The target is an aldehyde dehydrogenase (NAD+) from Pedobacter, or possibly one domain of it: MPAKGKIITSDGDLEKAAGIIVREKFLHAGQHCAAPDYVLVQEKQKNAFVAQLMLKTRDLYLENSYELNMDRYCRIKNDVHFERLRQILNNAVRQGAAMVMGGTFNAPERIFHPTIFTDVPDEREILKEEIFGPILFVLTYQHMDELVHHSDLNADLTTGR

The starting design is a 73-residue minibinder: MSFSPKIIIEIILQLAEKILKQLKKFGEKDKKEIKKKAMKELEKIYKEVKKKNPDSREIKRLYEILLDAIESL

Co-folded model of the target and the binder:
């Protein structure tokens, strides 16, 4: 299954969009088919949007500012999938993507923290397959016509309105 | 011994949340002065955190993200 994305229009409300993305992404730790694997945001709005993603994730899923609220969050379903997610994380770090939140886990308990990457050097690897876990990639565009050139995109335009 | 990056990041995020909520309350005329003051306070905190964590790319990245977020409002 190819990766699933959301497109944030430049005239949208970034705080509202971030709330929607965080809820859709981290529900069940991303283990559902509607969870976005990446989000596309205008380059000049990237940091403002990322800040909102971090704040919304903290508010919804963290207790005491940094511990997971396990009443609202869940474990990865099995060890095979957990290891697959660890490899996705390791590959993103190795390739130089910027990890702005998360990146920690508890393997015996199969707990994988909500994780957000930006500044992704090689988007094609991310687009290849569905993540089905709590790792979100923030990608950018400058102009909407760039999105036509991403013919491999499986993305919706409705987020952030 | 240095501060935990998680604790430092949370302190900075709490400040940023207060600043961003405050900026939403004010009209465009007042926002310019509030942004200037907020960015100055964020810089003070960043400088103190940087003294104890001089090579942390995570803390620098967070500072830059929040600075741009404040400026954009």
């Amino acid at each position: 299954m190819p990766a699933k994305g959301k497109i944030i229009t430049s005239d949208g409300d970034l705080e509202k969009a971030a709330g929607i993305i965080v809820r859709e992404k981290f529900l069940h730790a991303g283990q559902h088919c509607a969870a976005p694997d990446y989000v596309l945001v205008q380059e000049k709005q990237k940091n403002a949007f990322v800040a909102q993603l971090m704040l919304k994730t903290r508010d919804l899923y963290l207790e005491n500012s940094y511990e997971l609220n396990m009443d609202r969050y869940c474990r990865i379903k099995n060890d095979v999938h957990f290891e697959r997610l660890r490899q996705i994380l390791n590959n993103a770090v190795r390739q130089g993507a910027a990890m702005v939140m998360g990146g920690t886990f508890n393997a015996p308990e199969r707990i994988f923290h909500p994780t957000i990457f930006t500044d992704v050097p090689d988007e094609r690897e991310i687009l290849k397959e569905e993540i089905f876990g709590p790792i979100l990639f923030v990608l950018t565009y400058q102009h909407m016509d760039e999105l036509v050139h991403h013919s491999d995109l499986n993305a919706d335009l409705t987020t952030g309105r | 011994m240095s501060f935990s990056p998680k604790i430092i990041i949370e302190i900075i995020l709490q400040l940023a949340e207060k600043i961003l909520k405050q900026l939403k309350k004010f009209g465009e005329k007042d926002k310019k002065e509030i942004k200037k003051k907020a960015m100055k306070e964020l810089e003070k905190i960043y400088k103190e955190v940087k003294k104890k964590n001089p090579d942390s790319r995570e803390i620098k990245r967070l500072y830059e993200i929040l600075l741009d977020a404040i400026e954009s409002l």

All structures and outcomes here are computed, not measured.

We begin with L20K+R61Q+I65R+A69S. The binder's I65 sits against the target's N47, V50, A51 and V100, while R61 touches target A98 and V100, A69 meets target A48, and L20 grazes target Q52 and L55. The predicted consequence is greatly weakened binding. No reliable pose emerges, perhaps because arginine brings a charge into a largely nonpolar patch. The starting design stays our reference, the best design so far, on which each variant is built.

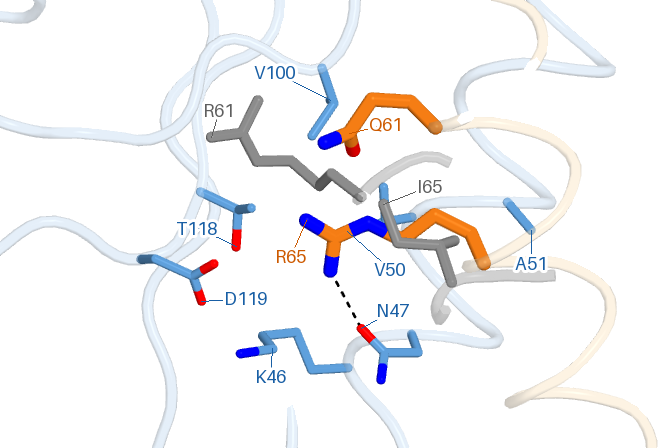
I65R and R61Q near target N47, V50 and V100, with old side chains gray, new ones orange and target residues blue. Only one of the repeated predictions is pictured each time, with dashes for its possible hydrogen bonds; the discussion ignores those that don't recur across predictions.

Next is E10Q+K24H+R61H. Binder E10 forms a salt bridge with target R58 and a hydrogen bond with target S65, K24 pairs with target E15, and R61 lies on target A98 and V100. If these substitutions are made, binding is expected to be far poorer. The binder cannot be placed with confidence, plausibly because both salt bridges lose a charged partner.

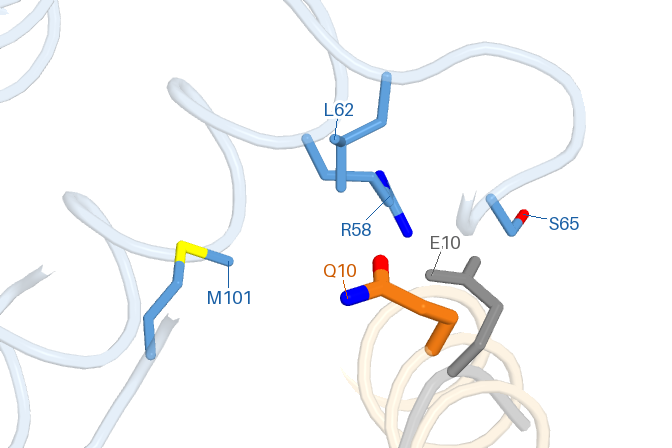
E10Q beside target R58 and S65.

Now take L13Y+R61Y+E64L. Binder L13 rests on target L55, R61 on target A98 and V100, and E64 only brushes target N47. The prediction: a much worse binder. There is no dependable structure to inspect, but two tyrosine rings may fit poorly where slimmer side chains lie.

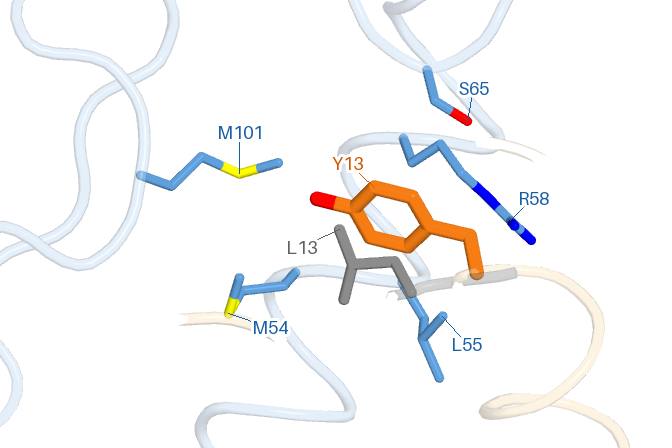
L13Y near target M54, L55 and R58.

E10D+E17V+K24L changes the binder's charged residues facing target R58 and E15. Among them, E17 bridges to target R58 and leans on target L55, although it is also near the like charge of target D59. Edited this way, the binder is predicted to bind far less strongly. Its position becomes uncertain. Valine and leucine cannot form salt bridges, which may be the cost, though we cannot separate that from shortening residue 10.

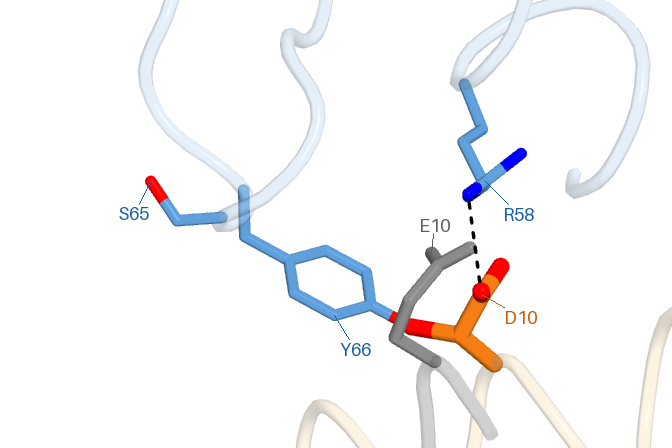
E10D with target R58, S65 and Y66.

R61K+L62F+D68V+S72N lies entirely in the binder's third helix. R61 contacts target A98 and V100, L62 touches target M54, D68 hydrogen-bonds to target N47, and S72 skims target A48. Looking at this set, the computed verdict is strongly unfavorable. No convincing complex forms. Valine cannot keep the aspartate's hydrogen bond, and phenylalanine may crowd position 62.

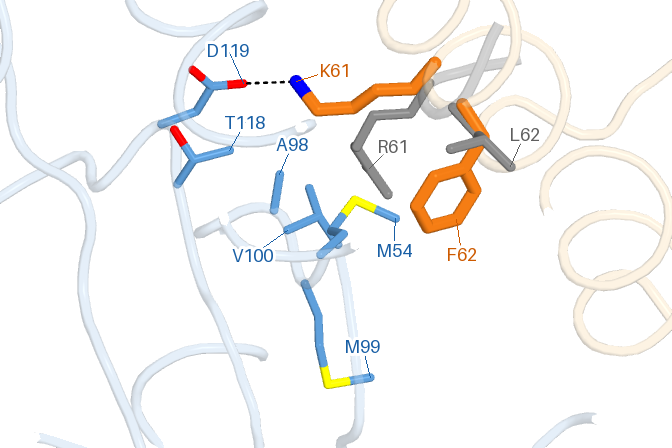
R61K and L62F near target M54, A98 and V100.

In E10R+L13H+E64Q+I65V, binder E10 starts out paired with target R58, L13 against target L55, E64 just reaching target N47, and I65 on the patch around target V50. With these substitutions, the modelled binder holds the target far less firmly. Lacking a trustworthy pose, we can only infer that the new arginine repels target R58 and that histidine and valine offer less nonpolar surface.

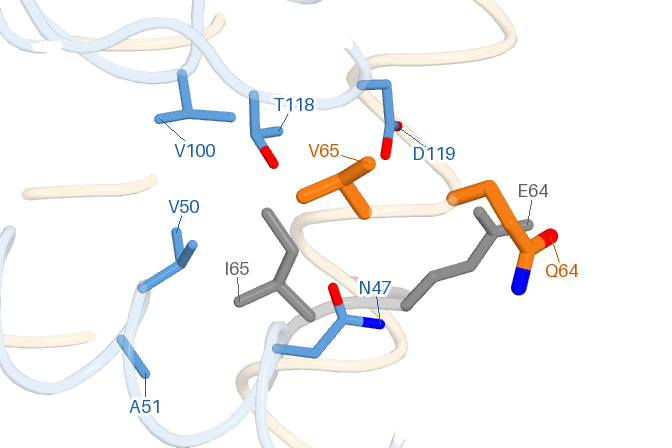
I65V and E64Q near target N47, V50 and A51.

Consider I8A+E10D+K24R+G27P. Binder I8 and the loop residue G27 make no lasting target contact, while E10 engages target R58 and S65, and K24 target E15. The predicted consequence is strengthened binding, and this variant becomes the reference. Binder D10 keeps the hydrogen bond to target S65 but gives up the salt bridge, and R24 pairs with both target D13 and E15. Binder I7 gains target Y66, while I65 loses target A51. Arginine's broad charged group may suit two neighboring acids, but no substitution is tested alone. Notice that E10D has now appeared in both a losing and a winning combination.

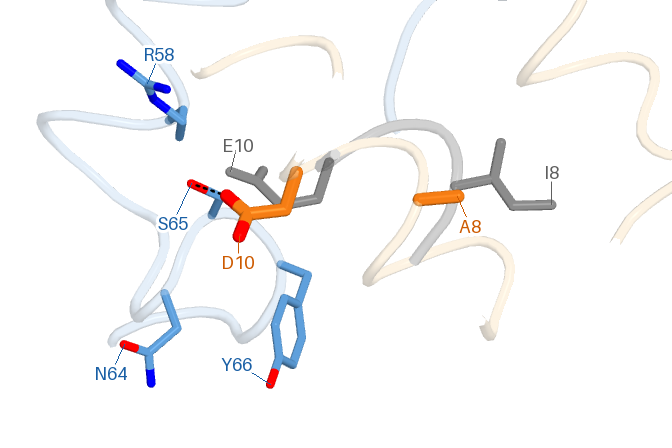
E10D and I8A with target R58, S65 and Y66.

From this reference comes D10L+L13F+E17I+L66W. Binder D10 bonds to target S65, L13 touches target M54 and L55, E17 pairs with target R58, and L66 hardly reaches target A51. If these changes are made, predicted binding is far poorer. The placement is unresolved; removing two polar contacts while adding two bulky rings may be responsible.

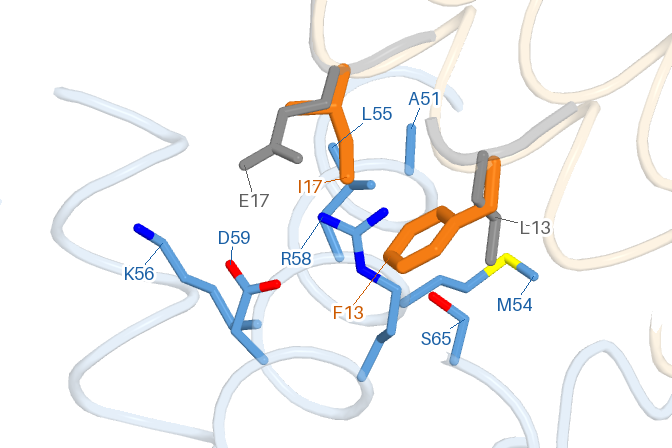
L13F and E17I, overlaid on the reference pose, near target M54, L55 and R58.

D10Y+E17H+L20Q again replaces the binder's acids facing target S65 and R58, along with L20, which lightly contacts target A51, Q52 and L55. The computed result: a much worse binder. No clear binding mode appears, consistent with those acids helping to position the first helix.

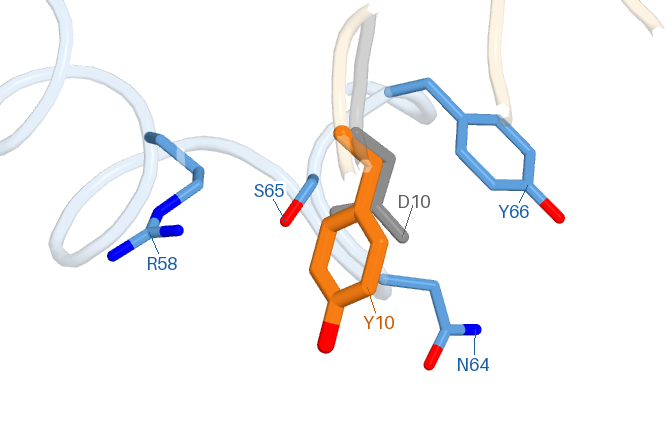
D10Y, overlaid on the reference pose, beside target S65 and Y66.

We turn to L13Q+Q14T+R61D. Binder L13 covers target M54 and L55, Q14 grazes target R58, and R61 now touches target V100 and hydrogen-bonds to the backbone of target M99. So edited, the binder is expected to bind less strongly. The pose shifts: Q13 stays on target M54 and hydrogen-bonds to target R58 and the V100 backbone, T14 also bonds to target R58, and D61 meets target A98. Binder L20, L62 and L66 gain nonpolar contacts, but K6 and I7 leave target Y66, and D10 loses its bond to target S65. The new contacts apparently do not repay those losses.

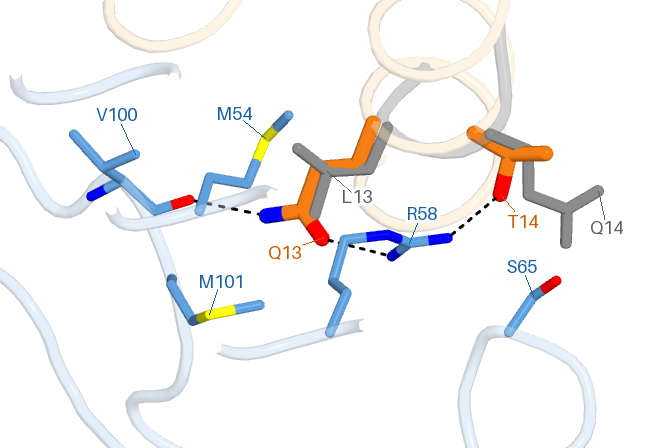
L13Q and Q14T near target M54, R58 and V100, with the reference overlaid on the variant's pose.

For I7K+E17Y+A69L, the old contacts are binder I7 with target Y66, E17 with target L55 and R58, and A69 with target A48. Here the predicted verdict is unfavorable. The binder moves, so that Y17 hydrogen-bonds to target N47 and lies on target V100 and T118, L69 meets target V100, and K7 has no stable partner. Binder K6, L13 and R24 lose target Y66, L55 and D13, respectively. Removing the salt bridge at position 17 may let the helix slip.

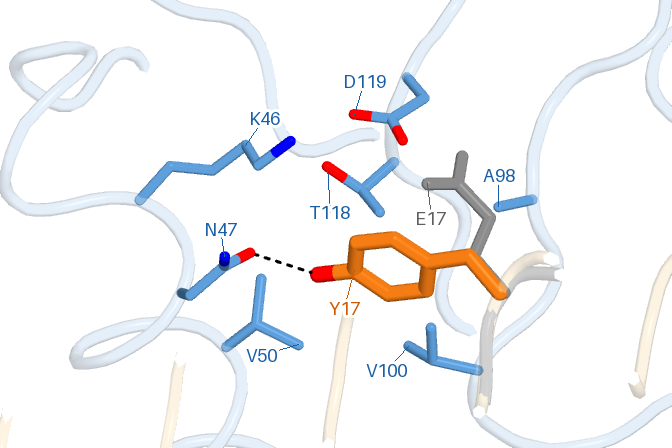
E17Y near target N47, V100 and T118, with the reference overlaid on the variant's pose.

K6I+L13E+A69Q alters binder K6, which lies along target Y66, L13 on target M54 and L55, and A69 on target A48. With these changes, the binder is predicted to hold on far less firmly. It finds no settled position, possibly because glutamate is costly to bury against methionine and leucine.

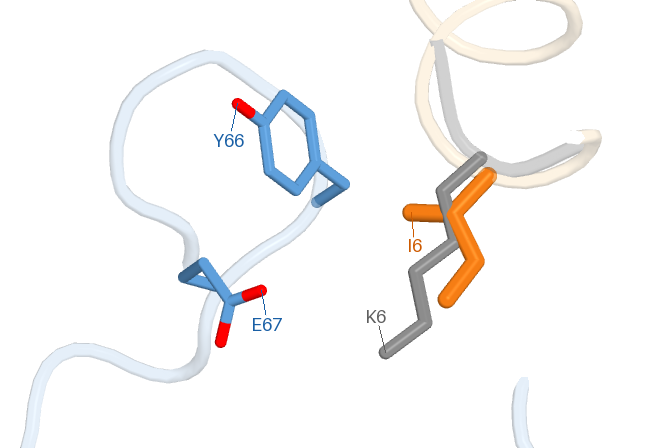
K6I, overlaid on the reference pose, beside target Y66 and E67.

Back in the third helix, L62P+I65F+D68E+A69R replaces the binder residues that meet target M54, the V50 patch, N47 and A48, respectively. The computed consequence is greatly weakened binding. There is no credible pose. Proline probably disturbs the helix, and the other three substitutions all add bulk at the interface.

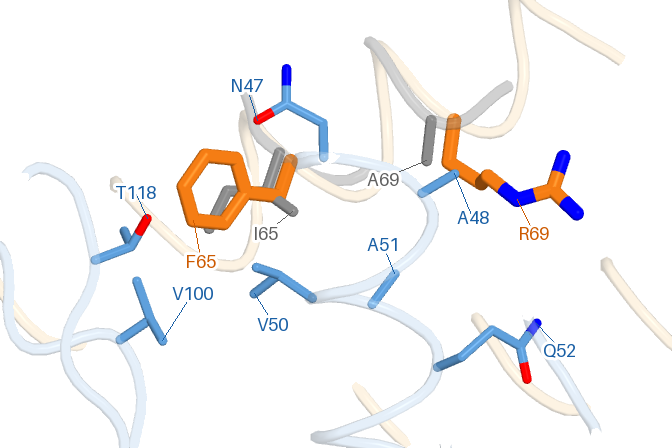
I65F and A69R near target N47, A48, V50 and V100.

D10E+L62M+D68T involves the binder's hydrogen bonds from D10 to target S65 and from D68 to target N47, plus the contact of L62 with target M54. If it is made, binding is expected to be far poorer. The complex is too uncertain to read. Since the starting design accommodates E10, suspicion falls more on the other two, perhaps on threonine failing to reach target N47.

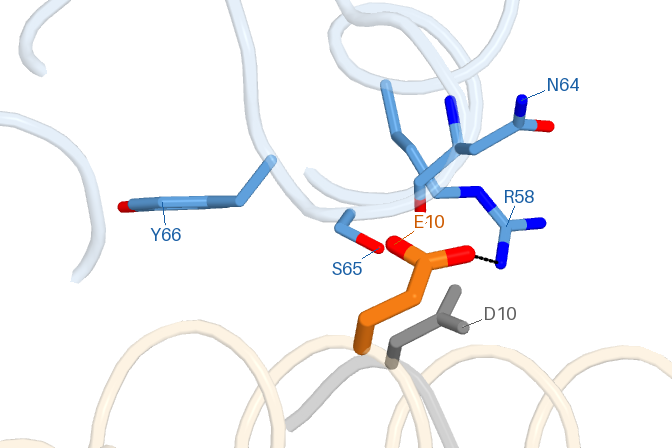
D10E with target R58, S65 and Y66.

Now D10S+R24N+I65E. Binder D10 bonds to target S65, R24 pairs with target D13 and E15, and I65 rests on target N47, V50 and V100. The prediction: a far worse binder. No pose can be trusted, but asparagine forfeits the salt bridges, and glutamate would put a charge against two valines.

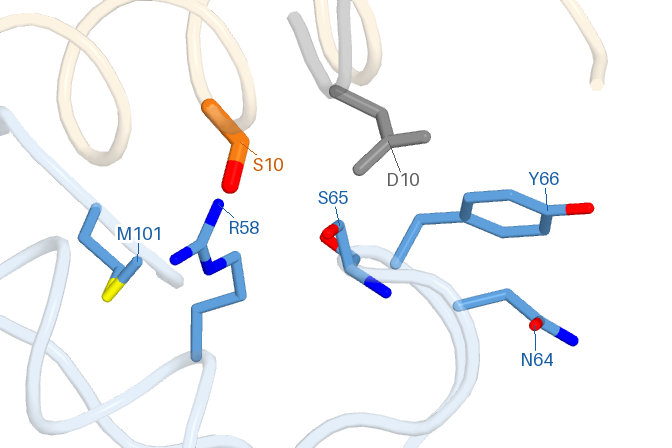
D10S, overlaid on the reference pose, near target R58 and S65.

In P5F+Q14N+I59L, binder P5 and I59 have no consistent contact with the target, and Q14 only skims target R58. Edited this way, the binder is predicted to bind far more strongly, and all three substitutions pass into the reference. N14 hydrogen-bonds to target R58, while F5 and L59 still lack steady partners. Binder I7 loses target Y66, and R61 loses target V100. The shorter amide may be better placed, but these contacts hardly explain so large a gain. Effects on the binder's own fold could contribute.

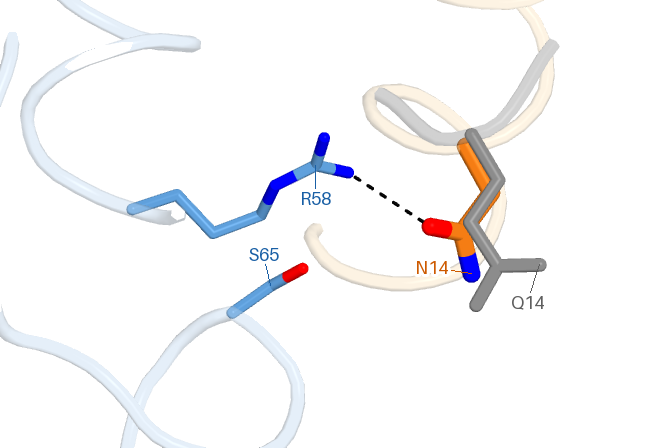
Q14N beside target R58 and S65.

On that background we try I9V+L62V+L66F. Binder L62 touches target M54, whereas I9 and L66 only brush target S65 and A51, respectively. Looking at this variant, the predicted verdict is favorable, and it becomes the reference. F66 spreads over target A51, M54 and L55, V62 meets target M54 and V100, and V9 has no regular contact. Binder M1 gains target M99, and L13 gains target R58. Meanwhile binder R24 loses target D13, and R61 leaves target A98 and M99 and approaches the like charge of target K46. The ring plausibly fills out the nonpolar interface, with the smaller valine a turn away making room.

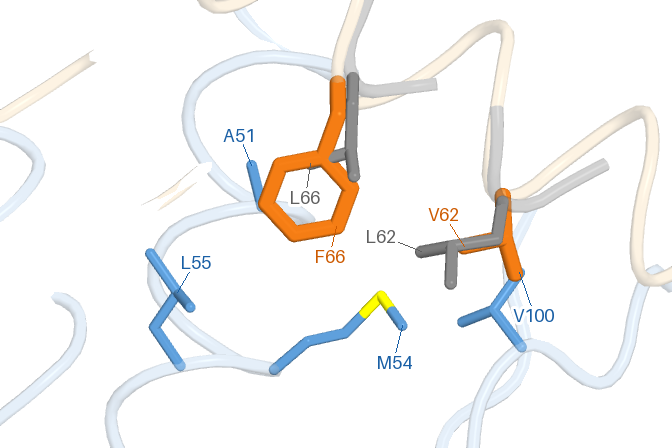
L66F and L62V with target A51, M54, L55 and V100.

This is the best design overall, predicted to bind far better than the start, with a confidently modelled interface: MSFSFKIAVDIILNLAEKILKQLRKFPEKDKKEIKKKAMKELEKIYKEVKKKNPDSRELKRVYEIFLDAIESL

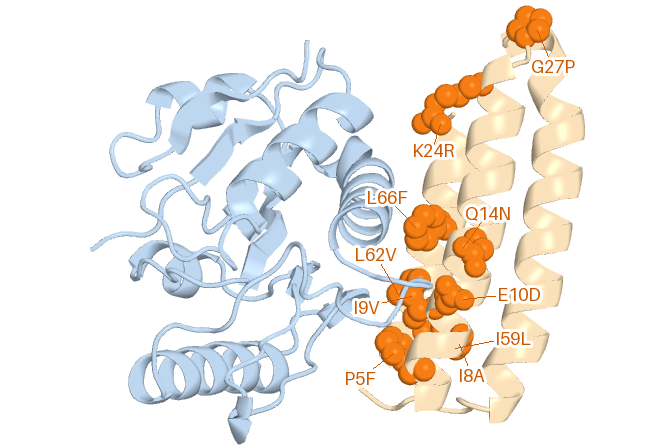
The final complex, with the target pale blue, the binder pale orange and side chains that differ from the start as orange spheres.

So what does this target want? The predictions favor nonpolar side chains over the target's V50, A51, M54, L55 and V100. On the binder, that means leucine at 13, isoleucine at 65, and a compact valine at 62 paired with phenylalanine at 66.

Around that core, they favor matched polar partners: binder D10 for target S65, N14 and E17 for target R58, a positive residue at 24 for target E15, and D68 for target N47. In the final model, binder R61 also bonds to target N47 and pairs with target D119, while binder K6 lies against target Y66 and T104.

The predictions disfavor combinations that put charges or aromatic rings at binder positions 13 or 65, remove the acids at 10 or 17, neutralize 24, replace R61 or D68, enlarge A69, or put proline in the third helix. Because every variant changes several residues at once, these are lessons about combinations, and the share of any single substitution remains an inference.